A minibinder against an antibiotic biosynthesis monooxygenase

The target is an antibiotic biosynthesis monooxygenase, or possibly one domain of it. The site spans a helical surface, the neighbouring strands and the loops that connect them.

Target sequence: MAAFVQIIEYRTSKPDEVAALTEEFRKAREAAGDGEAPVRATTGQDRDDPGRFLSIVEFASYEAAMENSNRADTTEFAQKMMALCDGETKFHNLDVTQSMEYTR

Starting sequence of the 93-residue helical binder: MSKKERLEREKEELKEEALEVLERLMELAKEEGDEELYEALARMHRQIKEHPTAFELFYALVYMEKRGVDEELYEAFERVFEAYQEVLEEERR

All structures and binding effects described here are computed rather than measured.

In the starting model, the binder's helix 2 runs past target Glu88 and Phe91, and the following loop meets target Tyr62 and Met66. Helix 3 lies across the site from target Ser69 to Met82, while helix 4 reaches target Asn70. Each design is made from the best sequence so far, which I call the parent sequence, and its substitutions, always in the binder, are carried forward only if it improves on that parent.

With the starting sequence as the baseline, p.Gln47Tyr/p.Leu88Tyr lowers predicted affinity. In helix 2, Tyr47 keeps the hydrogen bond to the backbone of target Phe91 and also leans against that residue. In helix 4, Tyr88 rests on target Asn70 as leucine does, but binder Arg92 loses its bond to the Asn70 backbone. The larger ring may disturb its neighbour, although neither substitution is tested alone.

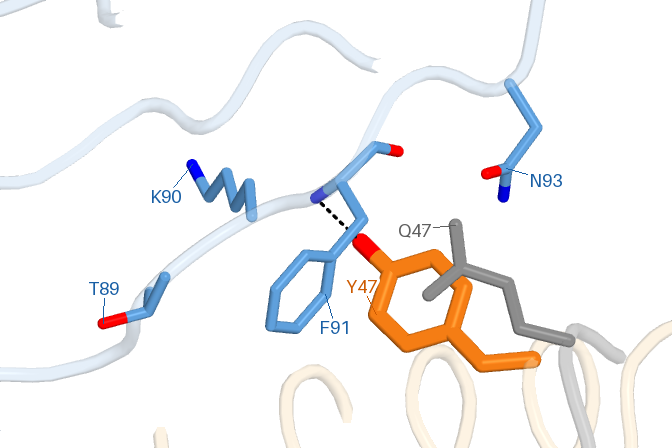
The p.Gln47Tyr substitution, with the old side chain in gray, the new one in orange, and target Thr89, Lys90, Phe91 and Asn93 in blue. Only one of the repeated predictions is pictured each time, with dashes for its possible hydrogen bonds; the text counts only contacts that most of the models share.

If p.Arg43Thr is applied to helix 2, binding is predicted to fall sharply. Arginine forms a salt bridge with target Glu88, whereas the short, branched threonine finds no steady partner. Binder Tyr59 also loses its hold on target Glu88 and the Thr89 backbone, suggesting that position 43 helps secure this whole target loop.

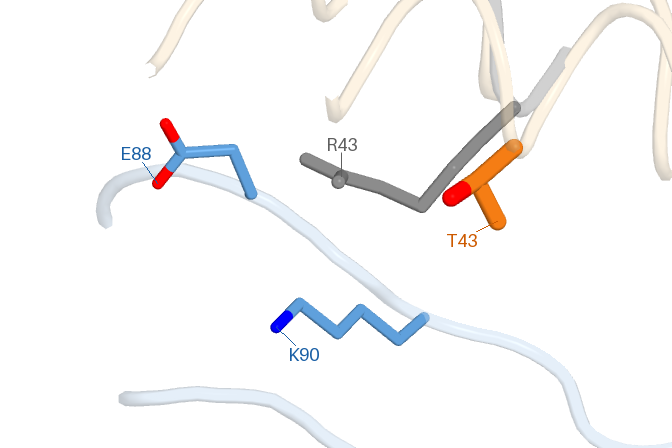
The p.Arg43Thr substitution beside target Glu88 and Lys90.

The p.Glu56Arg change in helix 3 seems to help predicted binding. Glutamate only grazes target Gln6 and Asn93, while arginine lies against target Phe91 and hydrogen-bonds to Asn93. Binder Gln47 also gains a bond to Asn93, and the backbone of binder Glu50 bonds to target Tyr62. The benefit could come from these contacts, from removing a poorly paired negative charge, or from both. This design becomes the parent sequence.

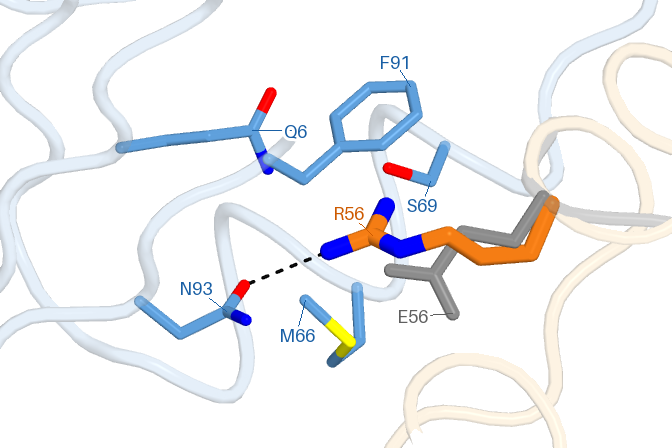
The p.Glu56Arg substitution among target Gln6, Met66, Ser69, Phe91 and Asn93.

Grafting p.His51Tyr/p.Tyr59Ile onto the parent sequence loosens its modelled grip. In the binder's loop, Tyr51 touches target Tyr62 and Met66 but lacks histidine's hydrogen bonds to target Tyr62 and Asn93. In helix 3, the shorter Ile59 still meets target Met82 and Phe91 but no longer reaches Thr89. Either loss could account for the decline.

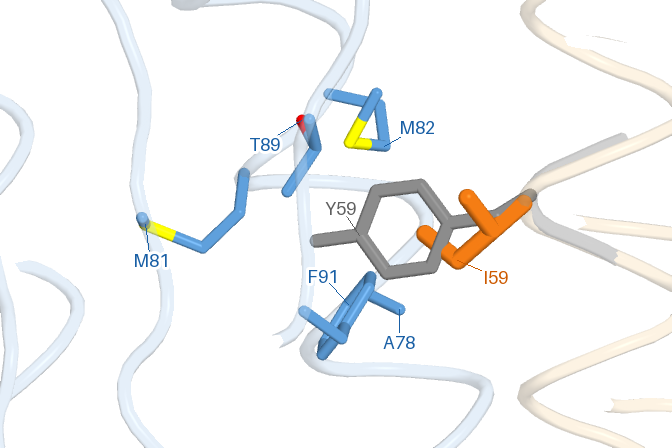
The p.Tyr59Ile substitution facing target Ala78, Met81, Met82, Thr89 and Phe91.

Against the parent sequence, p.Arg43Asn keeps predicted affinity at about baseline. A hydrogen bond replaces the salt bridge to target Glu88, and a positive charge is removed from beside target Lys90. Set against the threonine result, this suggests that engaging Glu88 matters more than carrying a charge. The parent keeps Arg43.

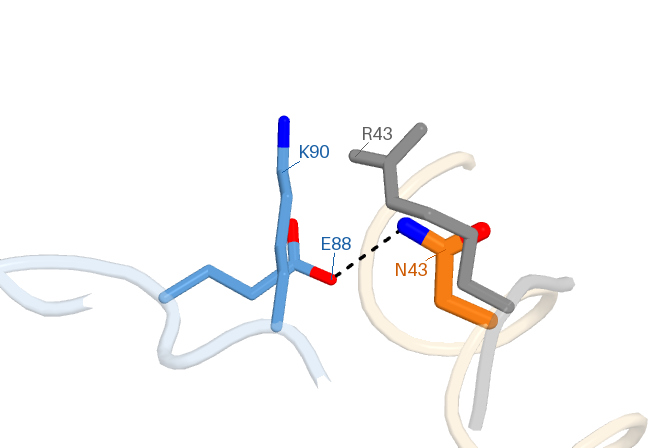
The p.Arg43Asn substitution beside target Glu88 and Lys90.

If p.His51Ala/p.Ala54Thr is applied, binding is expected to drop steeply. Alanine is too small to preserve binder His51's packing and hydrogen bonds with target Tyr62 and Asn93, and binder Glu50 and Gln47 lose their respective bonds to those residues. Thr54, at the start of helix 3, keeps its backbone bond to target Asn70. I suspect the missing histidine, though the pair does not isolate it.

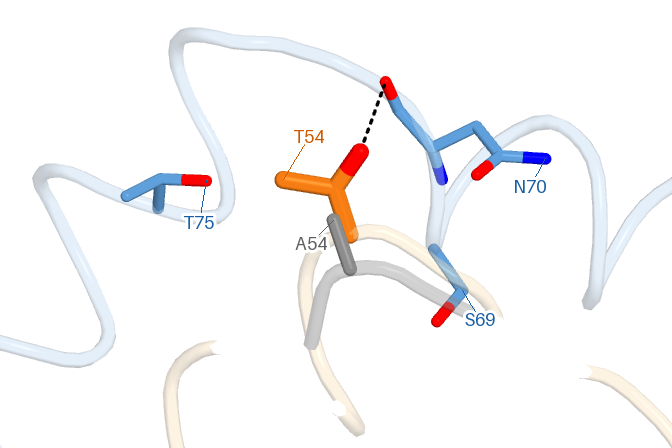
The p.Ala54Thr substitution near target Ser69, Asn70 and Thr75.

The p.Arg43Gln/p.Phe55Lys change seems to hurt predicted binding badly. Binder Gln43 fails to engage target Glu88. In helix 3, Lys55 keeps the main-chain bond with target Ser69 and reaches target Gln6, but gives up phenylalanine's contacts with target Thr74 and Ala78. Binder Gln47 also loses its bonds to target Phe91 and Asn93, so the disturbance extends beyond the substituted positions.

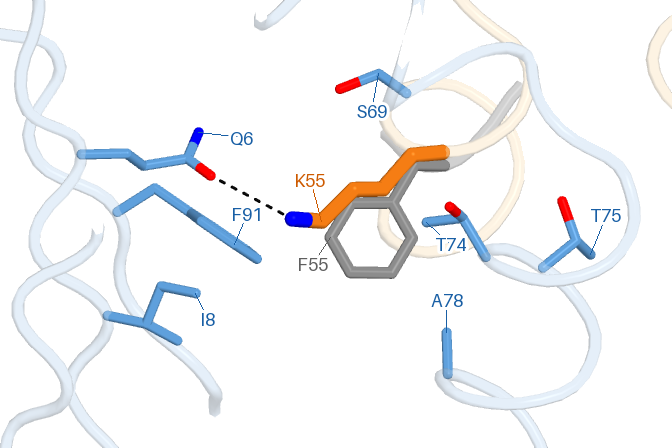
The p.Phe55Lys substitution among target Gln6, Ser69, Thr74, Ala78 and Phe91.

Adding p.Phe55Lys/p.Gln85Glu to the parent sequence weakens its computed hold. Binder Lys55 again leaves target Thr74 and Ala78, while Glu85 in helix 4 only brushes target Thr75. Since position 85 has little contact before or after, lysine is the likelier cause, perhaps because its charge is costly to bury beside target Phe91.

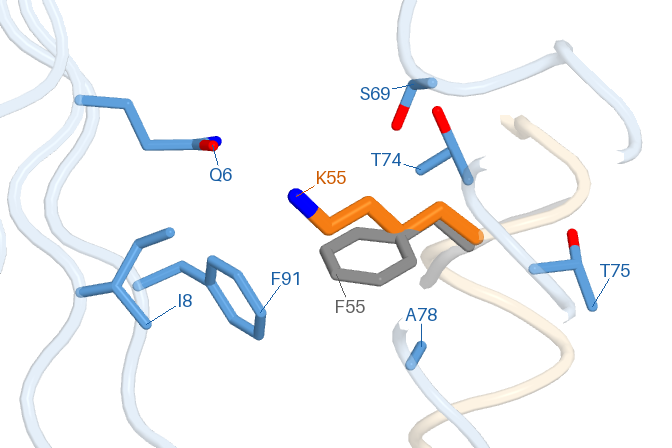
The p.Phe55Lys substitution with target Ile8, Ser69, Thr74, Ala78 and Phe91.

Relative to the parent sequence, p.Gln47Ile/p.Arg92Gln greatly lowers predicted affinity. The side chain of binder Ile47 cannot hydrogen-bond, so the links to target Asn93 and the Phe91 backbone disappear. In helix 4, the shorter Gln92 loses arginine's bond to the target Asn70 backbone. Releasing polar anchors in separate parts of the site may explain the size of the drop.

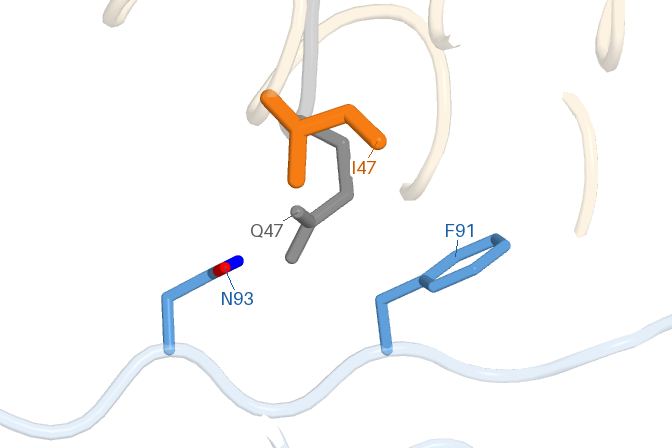
The p.Gln47Ile substitution beside target Phe91 and Asn93.

If the binder takes p.Thr53Asn/p.Leu88Gln, binding is predicted to go down a long way. Thr53 in the binder's loop nestles among target Met66, Ser69 and Asn70, whereas asparagine scarcely reaches Met66. Binder Gln47 and His51 also lose their bonds to target Asn93. Binder Gln88 hydrogen-bonds to Asn70, but apparently cannot make up for a poorly seated loop.

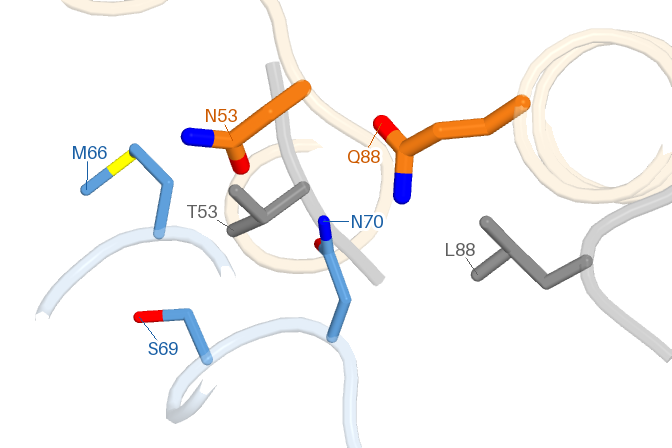
The p.Thr53Asn/p.Leu88Gln substitutions around target Met66, Ser69 and Asn70.

The p.Glu50His/p.Phe55Gln change appears to help modelled binding. At the end of helix 2, His50 keeps the same backbone bond to target Tyr62 while removing a negative charge. Binder Gln55 gives up target Ala78 but stays against Thr74 and Phe91, and adds a hydrogen bond to target Ser69 alongside the main-chain one. A neutral amide may suit this partly polar pocket, though His50 could share the credit. Both substitutions enter the parent sequence.

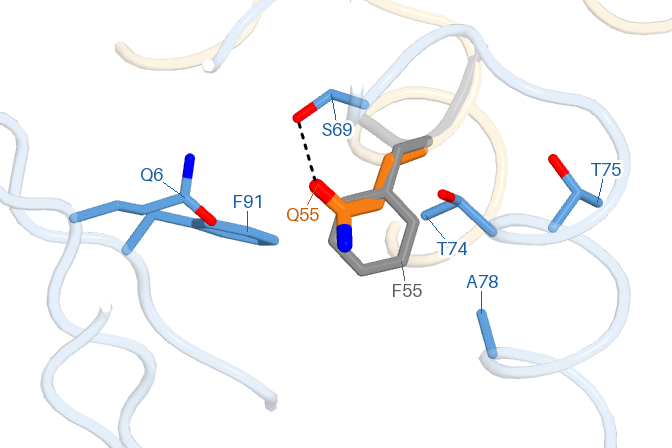
The p.Phe55Gln substitution among target Ser69, Thr74, Ala78 and Phe91.

Grafting p.Tyr84Phe onto the parent sequence leaves its predicted grip essentially unchanged. Either ring on helix 4 only skims target Asn70, so the hydroxyl appears to contribute little. The binder keeps Tyr84.

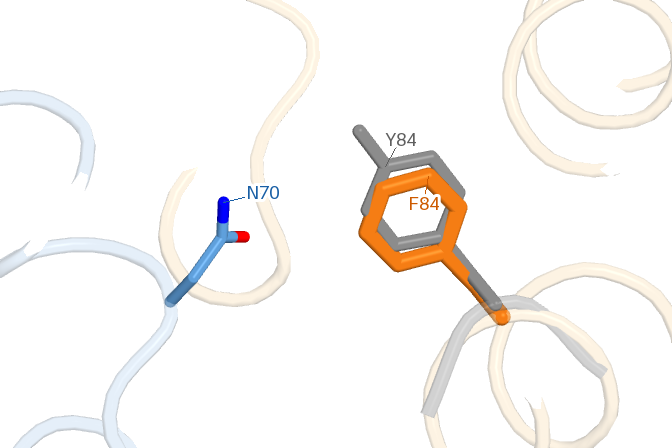
The p.Tyr84Phe substitution near target Asn70.

With the present parent sequence as the baseline, p.Arg43Asn again leaves computed affinity about level. Asparagine hydrogen-bonds to target Glu88, and binder Ala40 takes over from binder Met44 in touching that glutamate. A neutral partner again seems sufficient, but offers no advantage and is not retained.

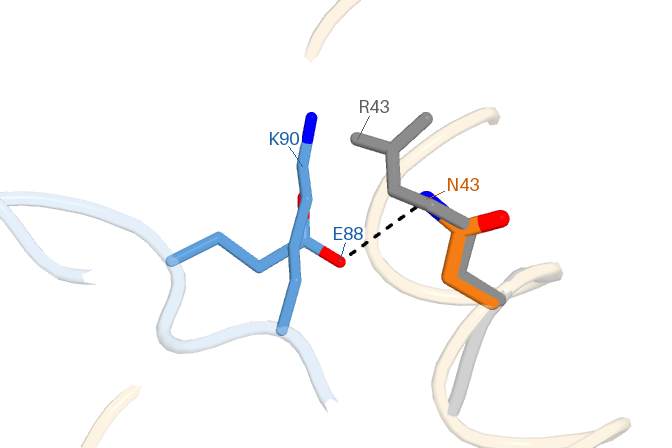
The p.Arg43Asn substitution with target Glu88 and Lys90.

If p.His50Arg/p.Arg56Gln is applied, binding is expected to stay flat. Binder position 50 bonds to target Tyr62 through its backbone, which arginine does equally well. Binder Gln56 stays against target Phe91 but loses the bond to Asn93. Unless the substitutions offset each other, the earlier gain at position 56 may owe much to removing glutamate. The parent sequence stands.

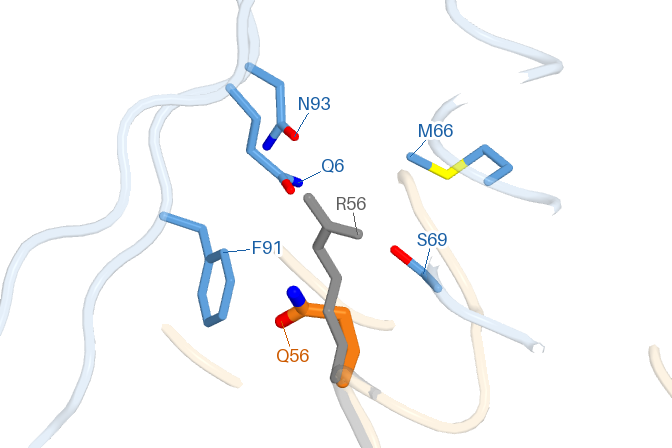
The p.Arg56Gln substitution among target Gln6, Met66, Ser69, Phe91 and Asn93.

The p.Gln47Asn/p.Val62Gly change seems to benefit predicted binding. Binder Asn47 keeps contact with target Phe91 and the bond to Asn93, but drops the bond to the Phe91 backbone. In helix 3, Gly62 largely vacates target Met82, which binder Phe58 now contacts, and binder Arg56 gains contact with target Met66 and a bond to Ser69. Glycine usually destabilizes a helix, but the smaller side chains may let their neighbours settle closer. Both are carried forward.

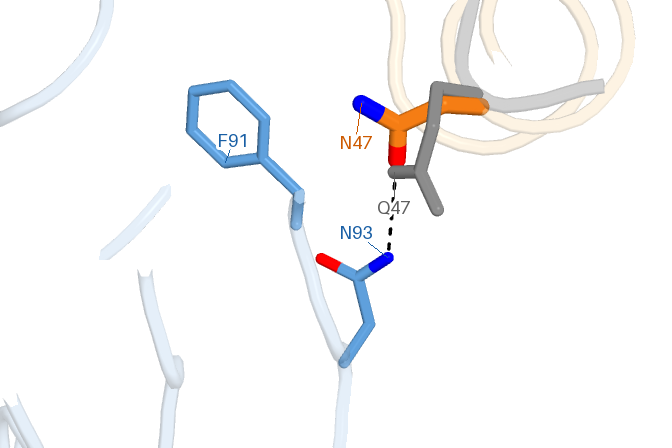
The p.Gln47Asn substitution beside target Phe91 and Asn93.

Grafting p.Ala54Tyr/p.Phe58Val onto this parent sequence loosens its computed grip. Phe58 in helix 3 spans target Thr75, Ala78, Gln79 and Met82, whereas valine covers only Ala78 and Gln79. Binder Tyr54 picks up Thr75, but binder Arg56 loses its bond to target Ser69. Reduced coverage of the target helix is a plausible cause.

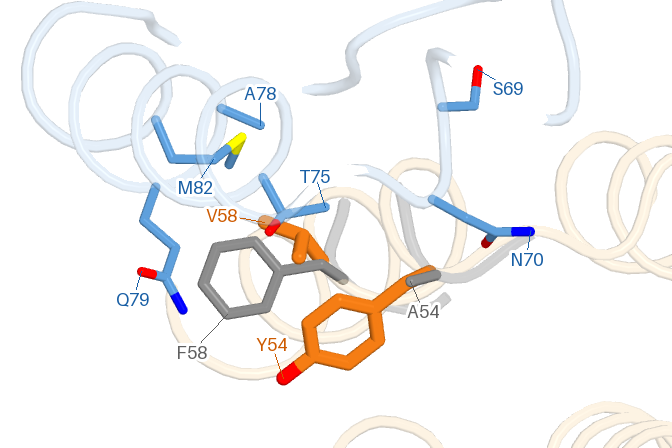
The p.Ala54Tyr/p.Phe58Val substitutions along target Asn70, Thr75, Ala78, Gln79 and Met82.

Compared with the parent sequence, p.Asn47Gln/p.His51Asp lowers predicted affinity. Binder Gln47 recovers the bond to the target Phe91 backbone, and binder Asp51 still bonds to target Tyr62, but neither holds target Asn93. The backbone of binder His50 lets go of Tyr62, and binder Thr53 leaves target Met66, suggesting that the loop sits less well.

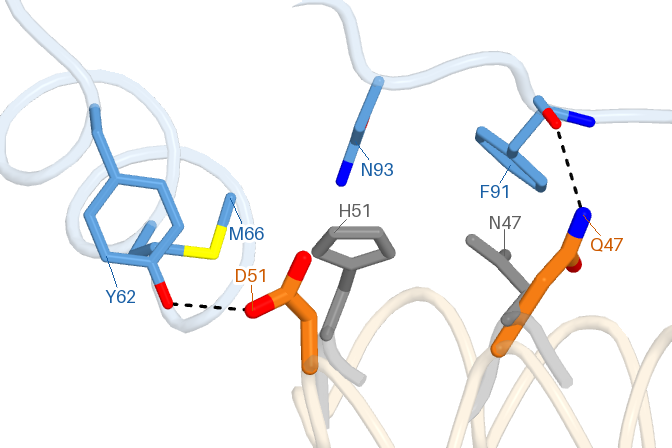
The p.Asn47Gln/p.His51Asp substitutions near target Tyr62, Met66, Phe91 and Asn93.

If p.Arg56His/p.Tyr59Met is applied, binding is predicted to remain about the same. Binder His56 preserves the bond to target Gln6 and the contacts with Met66 and Phe91, though not the bonds to Ser69 and Asn93. Binder Met59 covers target Met82, Phe91 and, unlike isoleucine, Thr89. A long, flexible hydrophobic side chain apparently can stand in for the ring, but the parent sequence is unchanged.

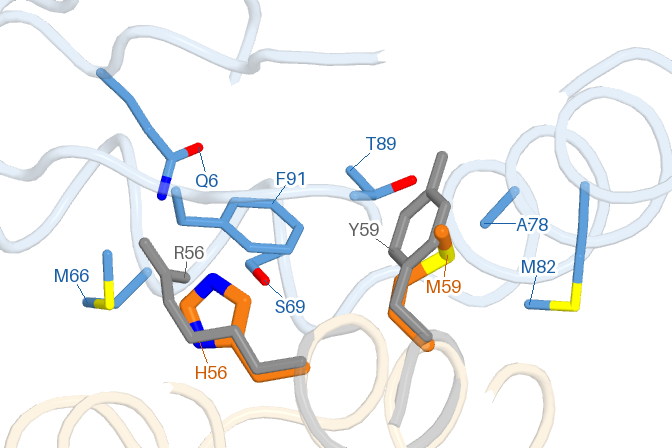
The p.Arg56His/p.Tyr59Met substitutions among target Gln6, Met66, Met82, Thr89 and Phe91.

The p.Asn47Glu/p.His51Asp change seems to hurt modelled binding. Binder Glu47 bonds to the target Phe91 backbone but brings a negative charge close to target Glu88. Binder Asp51 bonds to both target Tyr62 and Asn93 here, yet binder His50, Thr53 and Arg56 lose their respective contacts with target Tyr62, Met66 and Gln6. Charge repulsion and a shifted loop may both contribute.

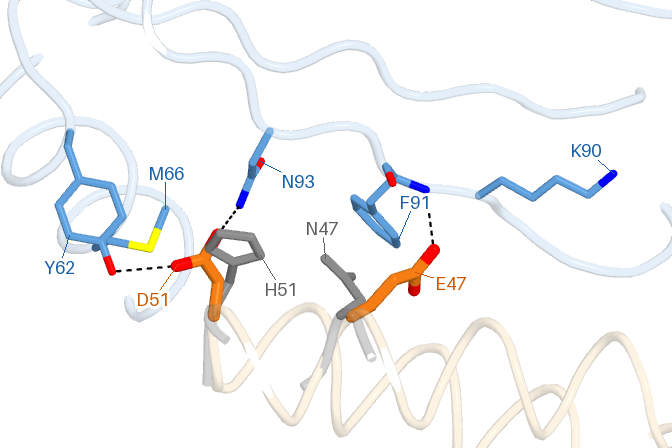
The p.Asn47Glu/p.His51Asp substitutions near target Tyr62, Met66, Lys90, Phe91 and Asn93.

The best design overall is p.Gln47Asn/p.Glu50His/p.Phe55Gln/p.Glu56Arg/p.Val62Gly. Its predicted binding is far better than that of the starting sequence, and its interface is modelled with confidence.

Final sequence: MSKKERLEREKEELKEEALEVLERLMELAKEEGDEELYEALARMHRNIKHHPTAQRLFYALGYMEKRGVDEELYEAFERVFEAYQEVLEEERR

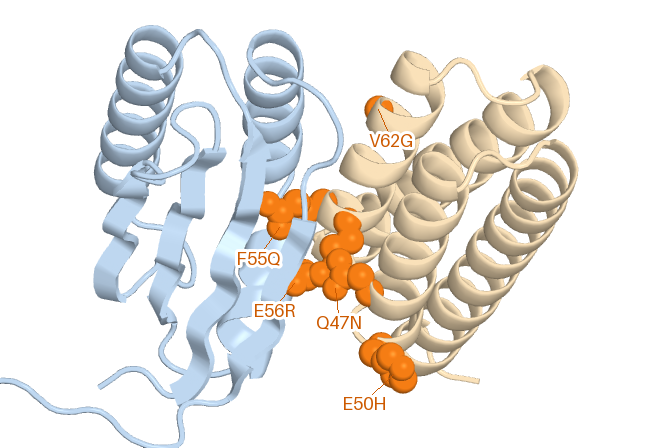
The whole final complex, with the target in pale blue, the binder in pale orange and the side chains that differ from the start as orange spheres.

The predictions favor a binder that covers target Met82 and Phe91 with large side chains and surrounds them with well-placed hydrogen bonds. On helix 3, that means phenylalanine at 58 and tyrosine at 59, with methionine a plausible alternative to the latter. The best models have neutral glutamine at 55, facing target Ser69, and arginine at 56, reaching target Phe91 and Asn93. Replacing binder Glu56 is the only gain isolated to one substitution, and glutamine or histidine there is tolerated in paired designs. Glycine at binder position 62 and histidine at 50 each accompany a gain without being tested alone.

Along helix 2 and the following loop, the models favor arginine or asparagine at 43 to engage target Glu88, an amide at 47 beside target Phe91 and Asn93, histidine at 51 to bridge target Tyr62 and Asn93, and threonine at 53 against target Met66, Ser69 and Asn70. Binder Leu88 and Arg92 hold Asn70 from helix 4. The predictions argue against losing the partner for target Glu88 and, less certainly because the evidence comes from pairs, against lysine at 55, a small side chain at 58, hydrophobic or acidic residues at 47, and replacing binder His51 or Thr53.